# Mutating a minibinder against enterobactin synthase component D

The target is enterobactin synthase component D from Pseudoduganella namucuonensis.

Target sequence: MDDSLASNIADTIIDQHERQLLAGPWRFSQGLSLVFSAKESFFKAAFPLVKRYFDFDGVRMVDIDYAAKRFSLRVAEPLAPELPRGRILTGSFQYDEKSVFTVLAQRPSLS

Starting minibinder: MKFKVKQRTKIKYDEEEDEIIVIDKIEYDEEDDPSEEELKLFIKLLKELLENKGSSVSAKVEYTDDFPERYKKIFKLR

A model of the two together, with the target as the first chain:
Amino acid sequence: MDDSLASNIADTIIDQHERQLLAGPWRFSQGLSLVFSAKESFFKAAFPLVKRYFDFDGVRMVDIDYAAKRFSLRVAEPLAPELPRGRILTGSFQYDEKSVFTVLAQRPSLS
Amino acid sequence: MKFKVKQRTKIKYDEEEDEIIVIDKIEYDEEDDPSEEELKLFIKLLKELLENKGSSVSAKVEYTDDFPERYKKIFKLR
């Protein structure tokens, strides 16, 4: 694997495990965009519970099901009582040559 | 490589399931076989989306009309 400057800059968005998930049939930009979009979807969906900024390392992508078009994220730090470290959330995705599309849902409270 | 990355977000509330649903789309221009320099630019543009900075990126957020104001106010604090 090329240890280029581009690869090192991408580390601000993904870690080594996430990078291995993207070693499939797609281009690096598609895979990176998927992880970026999924983490953004999570950030926005979770914000009513968390109510503070957290970085890309607050959640990790741990699985991609290409056939079902679904991904799984794992909470990497205690973000809220509803989002303890280790919690798994799933979402769906689509992609084509020039775009990535993610959908994620989260309850805004325990109630 | 054309140097534009767009993000479009739709945020919905499902009253029956009591869920906030976030739908994100990232659109980008990329050559079929991008050079290392083009990949560096792409990564830079993704980071500019986060900072809402730069002329080559665009981010838009929409809420459905019936989206609860209490949650919309929280997102406006960002």

All structures and binding outcomes here are computed predictions, not experimental measurements.

## Glu17→Asn/Val22→Lys/Glu27→Arg/Lys40→Glu

This candidate scores far below the starting design, which remains the baseline. No reliable pose emerges. In the baseline, binder Val22 on strand 2 nestles against the target's Ser41, Lys44 and Ala45. A lysine there would crowd a positive charge next to the target's Lys44, a plausible problem, though the other mutations may contribute.

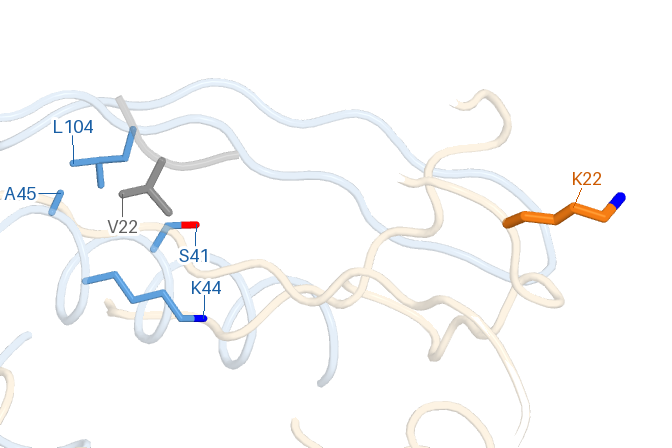
Val22→Lys overlaid on the earlier pose near target Ser41, Lys44, Ala45 and Leu104, with the old side chain gray, the new one orange and the target blue. Each close-up shows one of several predicted models, with close polar atoms joined by dashes; the description keeps to bonds found in a majority of the models.

## Ile23→Glu/Phe75→Ala

The pair brings a predicted gain and becomes the baseline. On strand 2, binder Ile23 touches target Val103, while glutamate reaches Phe101 as well. Alanine in the loop at 75 gives up phenylalanine's packing on target Lys44, Phe47 and Pro48. That packing appears dispensable, but the contacts do not clearly explain the gain.

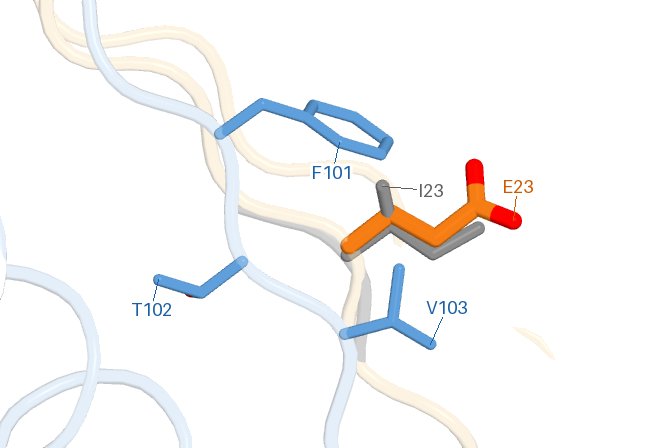
Ile23→Glu beside target Phe101, Thr102 and Val103.

## Lys25→Tyr/Glu30→Thr

These mutations leave the prediction essentially unchanged and are not kept. Tyrosine on binder strand 2 retains lysine's contact with target Phe101 and adds Ser99, while the shorter loop threonine loses a hydrogen bond to target Ser29. The changes may cancel, or both may matter little.

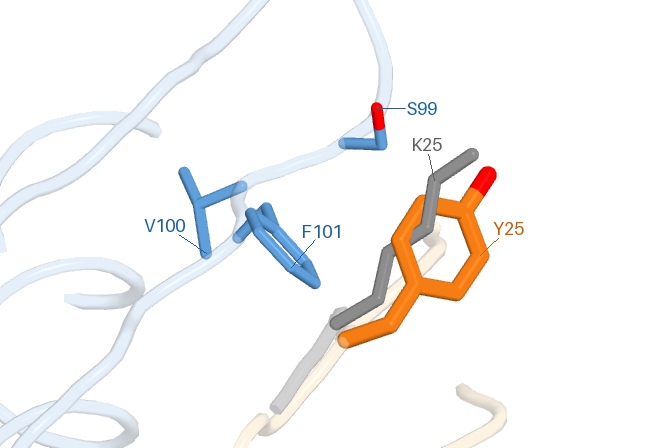
Lys25→Tyr beside target Ser99, Val100 and Phe101.

## Asp32→Glu/Lys47→Leu

The calculation favors this candidate, so both mutations are carried forward. Binder Lys47 on helix 1 only grazes the target, whereas leucine settles against target Thr12 and Ile13, a sensible match for a largely nonpolar patch. In the loop, Glu32 loses aspartate's backbone hydrogen bond to target Arg27 but also its closeness to the like-charged Glu97. Better packing or less repulsion could be responsible.

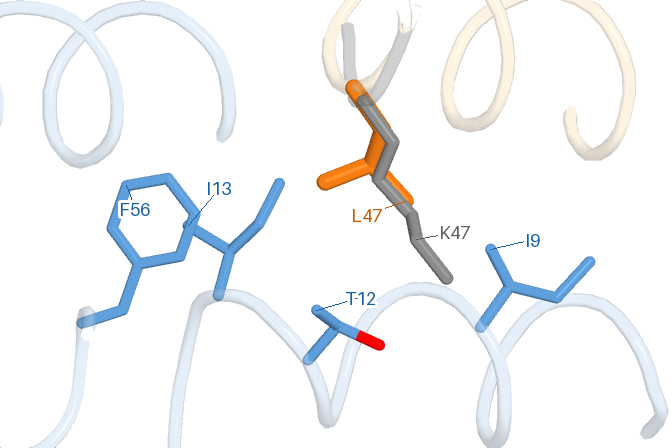
Lys47→Leu among target Ile9, Thr12, Ile13 and Phe56.

## Asp18→Leu/Lys40→Arg

A large predicted loss follows, with no dependable pose, and the baseline stands. Leucine cannot form the salt bridge between binder Asp18, on strand 2, and target Arg107. On helix 1, arginine puts a bulkier charged group where lysine lies against target Leu5 and Ile9. Either could unsettle the complex.

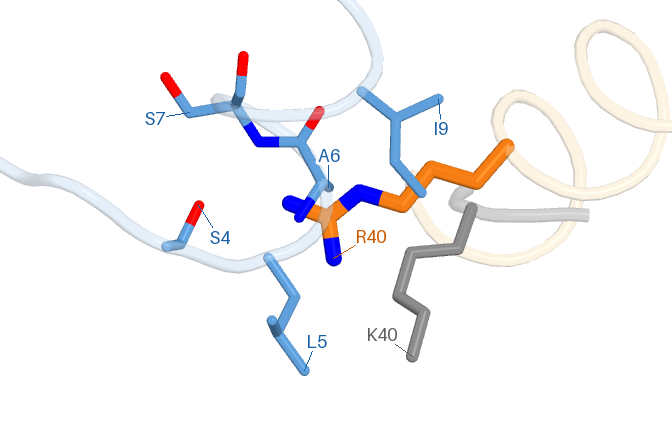
Lys40→Arg overlaid on the earlier pose near target Leu5, Ala6 and Ile9.

## Thr9→Ile/Tyr28→Trp

This candidate scores level with the baseline and is set aside. On binder strand 2, tryptophan keeps tyrosine's contacts with target Lys98 and Ser99 and spreads its larger ring onto Gln30, Ser33 and Val100. Meanwhile, isoleucine on strand 1 loses most of threonine's contact with target Lys44, perhaps offsetting any benefit.

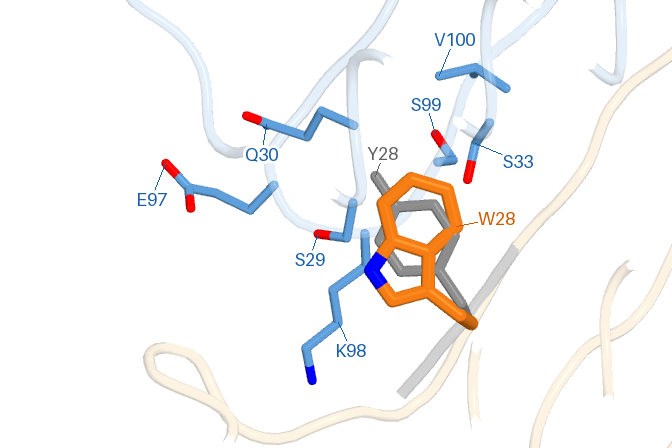
Tyr28→Trp near target Gln30, Ser33, Lys98, Ser99 and Val100.

## Lys25→Leu/Leu39→Phe/Leu50→Ile/Tyr71→Lys

The calculation strongly disfavors this set, and it is dropped. Binder positions 25 and 50 keep their partners, while Phe39 on helix 1 trades target Ala6 for Leu32. The clearest casualty is on helix 2, where Tyr71 rests on target Pro48 and Pro108 and lysine finds no lasting contact. Aromatic rings pack well against proline, making that loss a likely contributor.

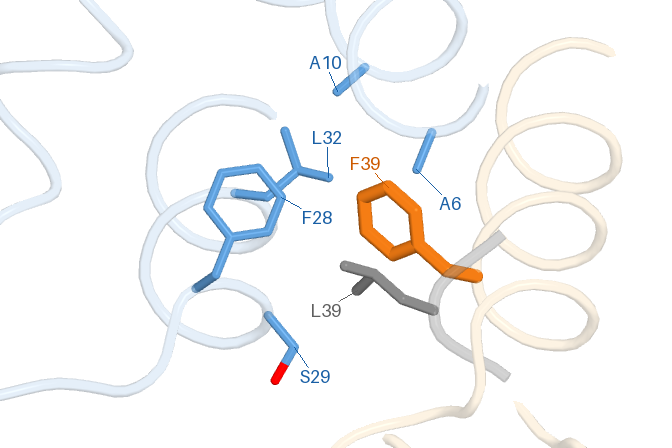
Leu39→Phe near target Ala6, Phe28 and Leu32.

## Tyr28→Trp/Glu30→Leu/Leu39→Met/Lys40→Ala

Together these score above the baseline and replace it. Binder Trp28 again covers more surface than tyrosine, now including target Ser29, although Leu30 forfeits glutamate's bonds to target Arg27 and Ser29. Met39 keeps leucine's contacts, and Ala40 sits against target Leu5 and Ala6.

Binder Glu36 also gains hydrogen bonds to target Ser4 and the backbone of Ala6. The small alanine may let helix 1 seat better, but no mutation can be credited alone.

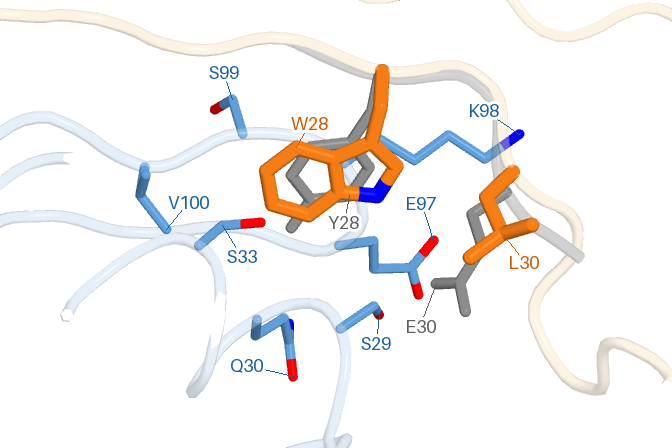
Tyr28→Trp/Glu30→Leu near target Ser29, Gln30, Ser33, Lys98 and Val100.

## Gln7→Arg/Ile20→Leu

The prediction barely moves, so the baseline stays. On binder strand 1, arginine turns glutamine's glancing contact with target Glu40 into a salt bridge, but also approaches the target's positive Lys44. On strand 2, Leu20 keeps isoleucine's packing on target Pro48 and Pro108 while losing Ala45, an apparently tolerable exchange.

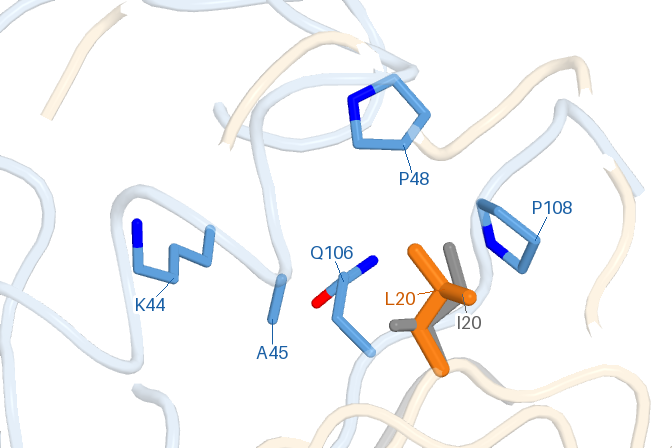
Ile20→Leu near target Ala45, Pro48 and Pro108.

## Ile20→Glu/Ile26→Leu/Glu27→Gln/Leu47→Phe

This combination gives a predicted loss and is not adopted. Binder Glu20 keeps its backbone pairing with target Gln106 but abandons Ala45, Pro48 and Pro108, a nonpolar patch that probably suits a charge poorly. Elsewhere on the binder, Leu26 exchanges target Ser37 for Ser33 and Val100, Gln27 stays on target Ser99, and Phe47 adds target Ile9.

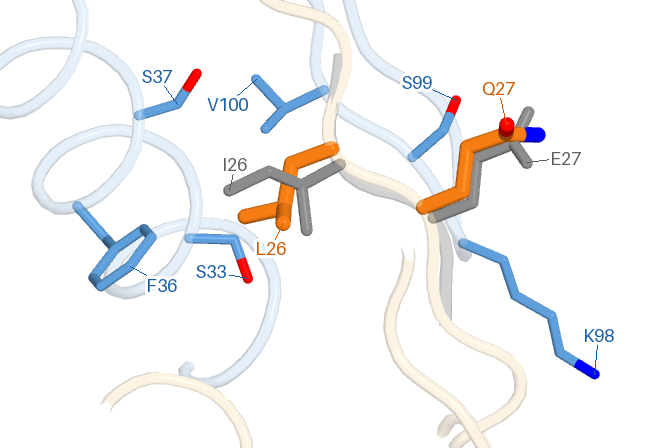
Ile26→Leu/Glu27→Gln near target Ser33, Phe36, Ser37, Ser99 and Val100.

## Glu17→Ile/Leu49→Gln

The candidate falls below the baseline and is discarded. Binder loop position 17 merely brushes target Arg107 with either side chain. On helix 1, however, Leu49 lies against target Phe36 and the polar glutamine does not. Losing this hydrophobic cover is the likelier cause.

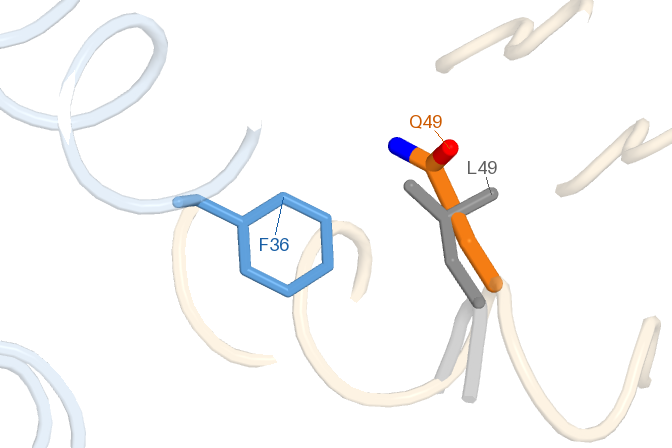
Leu49→Gln beside target Phe36.

## Ile26→Val/Met39→Phe

These mutations are disfavored by the calculation, leaving the baseline in place. The shorter binder Val26 still touches target Phe36 but exchanges Ser37 for Ser33. Binder Phe39 leaves target Ala6 for Ser29, and binder Glu36 loses its hydrogen bonds to target Ser4, Leu5 and Ala6. The rigid ring may disturb how helix 1 sits.

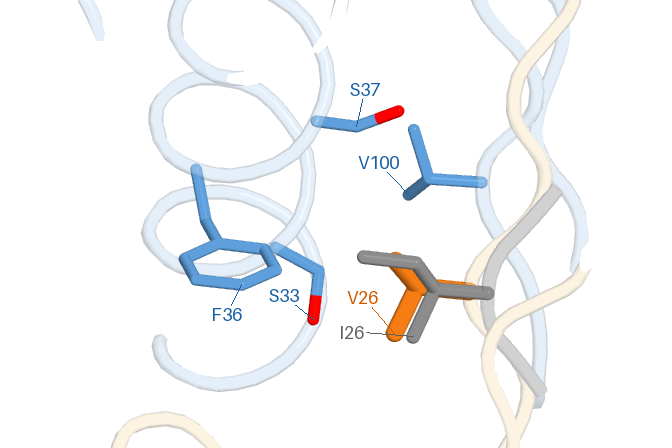
Ile26→Val near target Ser33, Phe36, Ser37 and Val100.

## Val22→Leu/Asp24→Ala/Glu36→Ala/Ile43→Lys

The outcome is a predicted loss, and none is kept. Binder Leu22 preserves valine's contacts, but Ala24 on the same strand cannot hydrogen-bond to target Ser41 or form aspartate's salt bridge with Lys44. On binder helix 1, Ala36 loses its hold on the target, and Lys43 brings charge to a nonpolar patch while releasing target Ala6 and Leu32. Any of these losses could matter.

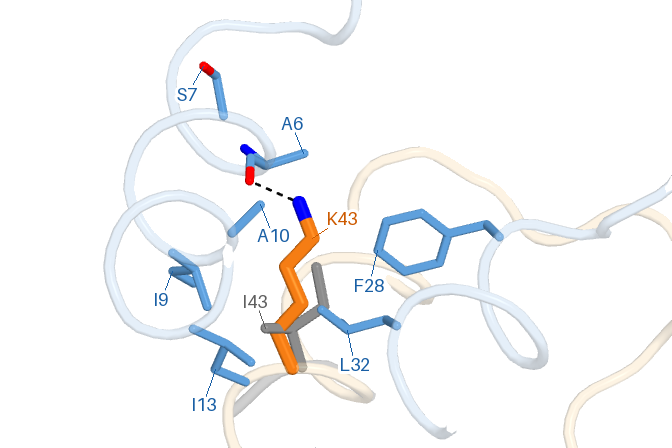
Ile43→Lys among target Ala6, Ile9, Ala10 and Leu32.

## Ala75→Gln/Arg78→Met

There is no appreciable predicted change, and the baseline holds. Neither residue at binder position 75 engages the target much. At the binder's C-terminus, methionine replaces arginine's contacts with target Glu40, Phe43 and Phe54 by packing on Tyr53 and Asp55. The salt bridge to Glu40 therefore seems replaceable.

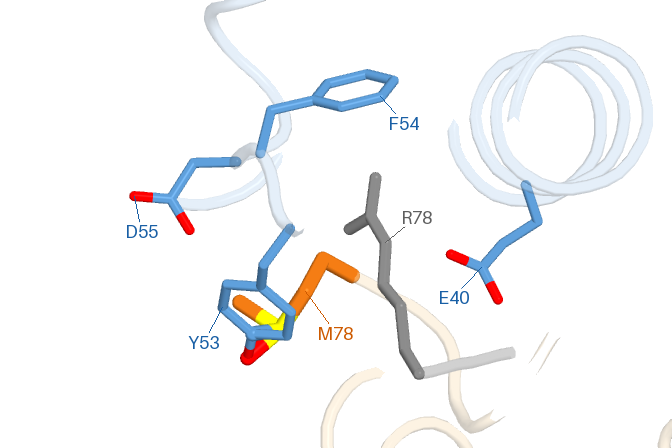
Arg78→Met near target Glu40, Tyr53, Phe54 and Asp55, with the old binder overlaid on the new pose.

## Asp18→Met/Lys25→Tyr

This pair scores far below the baseline and is dropped. The binder docks differently: position 18 moves from near target Arg107 to Ser29, and position 25 leaves target Phe101. Tyr25 was tolerated in an earlier background, and both hydrophobic replacements of Asp18 accompany large losses, so suspicion falls on position 18. Its faint baseline contacts do not explain why.

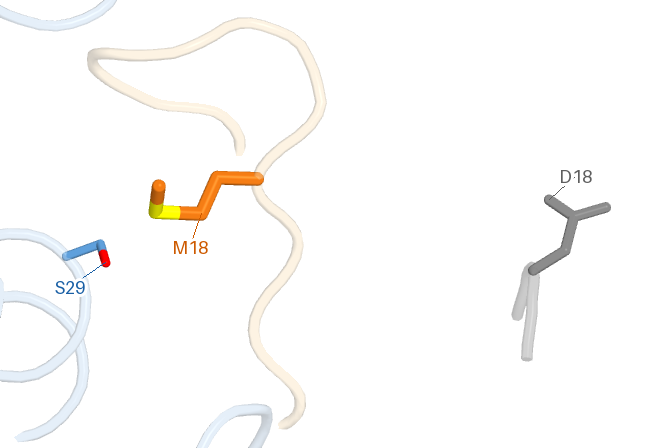
Asp18→Met beside target Ser29, with the old binder overlaid on the new pose.

## Leu49→His/Tyr71→Arg

The predicted loss is large, so the baseline is retained. Binder His49 lacks leucine's contact with target Phe36, and Arg71 lacks tyrosine's with target Pro48 and Pro108. This echoes the earlier polar replacements at both sites and suggests that these surfaces need nonpolar or aromatic cover.

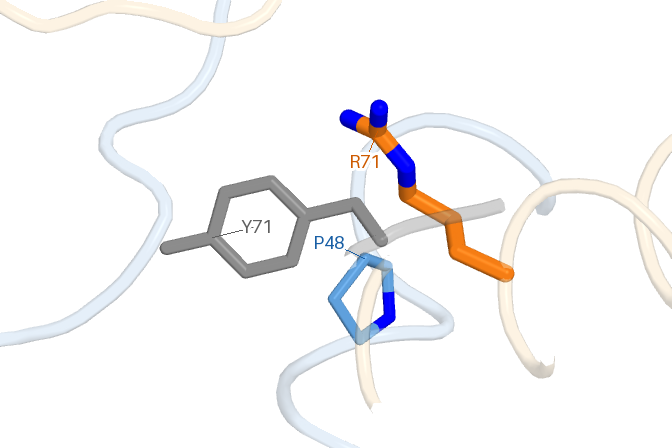
Tyr71→Arg near target Pro48, with the old binder overlaid on the new pose.

## Glu17→Asp/Ile21→Leu/Leu46→Gln/Tyr71→Phe

This set is heavily disfavored and is not carried forward. The pose changes, with binder position 21 on strand 2 leaving the vicinity of target Leu104 to pair with Lys98 and Val100. Binder Gln46 hydrogen-bonds to target Glu40 instead of packing on Leu32 and Phe36, while binder Asp17 and Phe71 make no lasting contact. Polarity at 46 may be the trigger, but the rearrangement obscures individual effects.

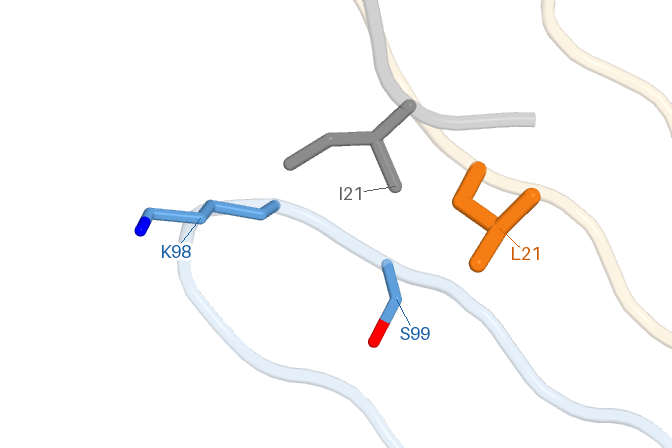
Ile21→Leu beside target Lys98 and Ser99, with the old binder overlaid on the new pose.

## Ile20→Thr/Asp29→Phe

The candidate scores below the baseline and is not kept. Binder loop position 29 goes from grazing target Lys98 to no stable contact. Like glutamate before it, binder Thr20 keeps the backbone pairing but loses target Ala45, Pro48 and Pro108. Since leucine was tolerated, this site probably needs a sizeable hydrophobic side chain.

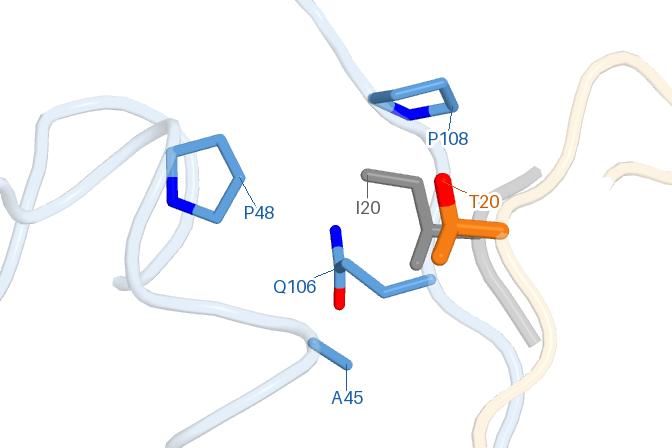
Ile20→Thr near target Ala45, Pro48, Gln106 and Pro108.

## The resulting design

The best design carries Ile23→Glu/Tyr28→Trp/Glu30→Leu/Asp32→Glu/Leu39→Met/Lys40→Ala/Lys47→Leu/Phe75→Ala. It scores far above the start, with a confidently predicted interface.

Final sequence: MKFKVKQRTKIKYDEEEDEIIVEDKIEWDLEEDPSEEEMALFIKLLLELLENKGSSVSAKVEYTDDFPERYKKIAKLR

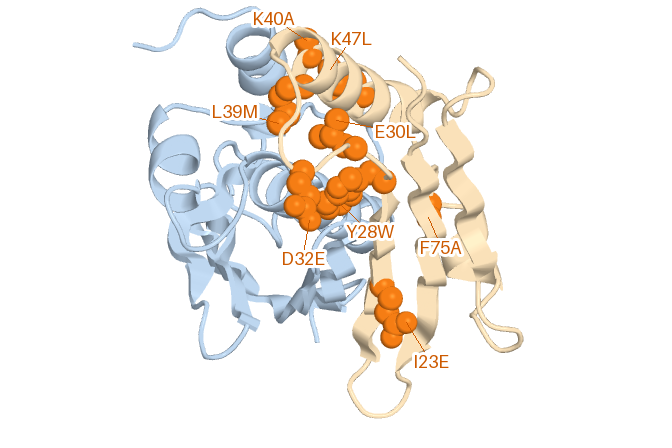
The whole final complex, with the target pale blue, the binder pale orange and side chains that differ from the start as orange spheres.

## What this target wants from a binder

The predictions favor a binder strand that pairs, backbone to backbone, with the target from Lys98 to Gln106. Along it, they favor isoleucine or leucine at binder position 20, compact hydrophobic residues at 22 and 26, aspartate at 24 facing target Lys44, and a broad aromatic ring at 28. Binder Tyr71 joins position 20 in covering target Pro48 and Pro108.

On binder helix 1, the favored face is mostly nonpolar: Met39, a small Ala40, Ile43 and Leu47 meet the target's N-terminal helix, while Leu46, Leu49 and Leu50 cover target Phe36. Binder Glu36 adds hydrogen bonds at the edge, around target Ser4.

The calculation disfavors candidates with polar or charged residues at binder positions 20, 22, 43, 46, 49 or 71, phenylalanine at 39, or a hydrophobic replacement for Asp18. Because mutations always come in groups, each of these preferences remains an inference.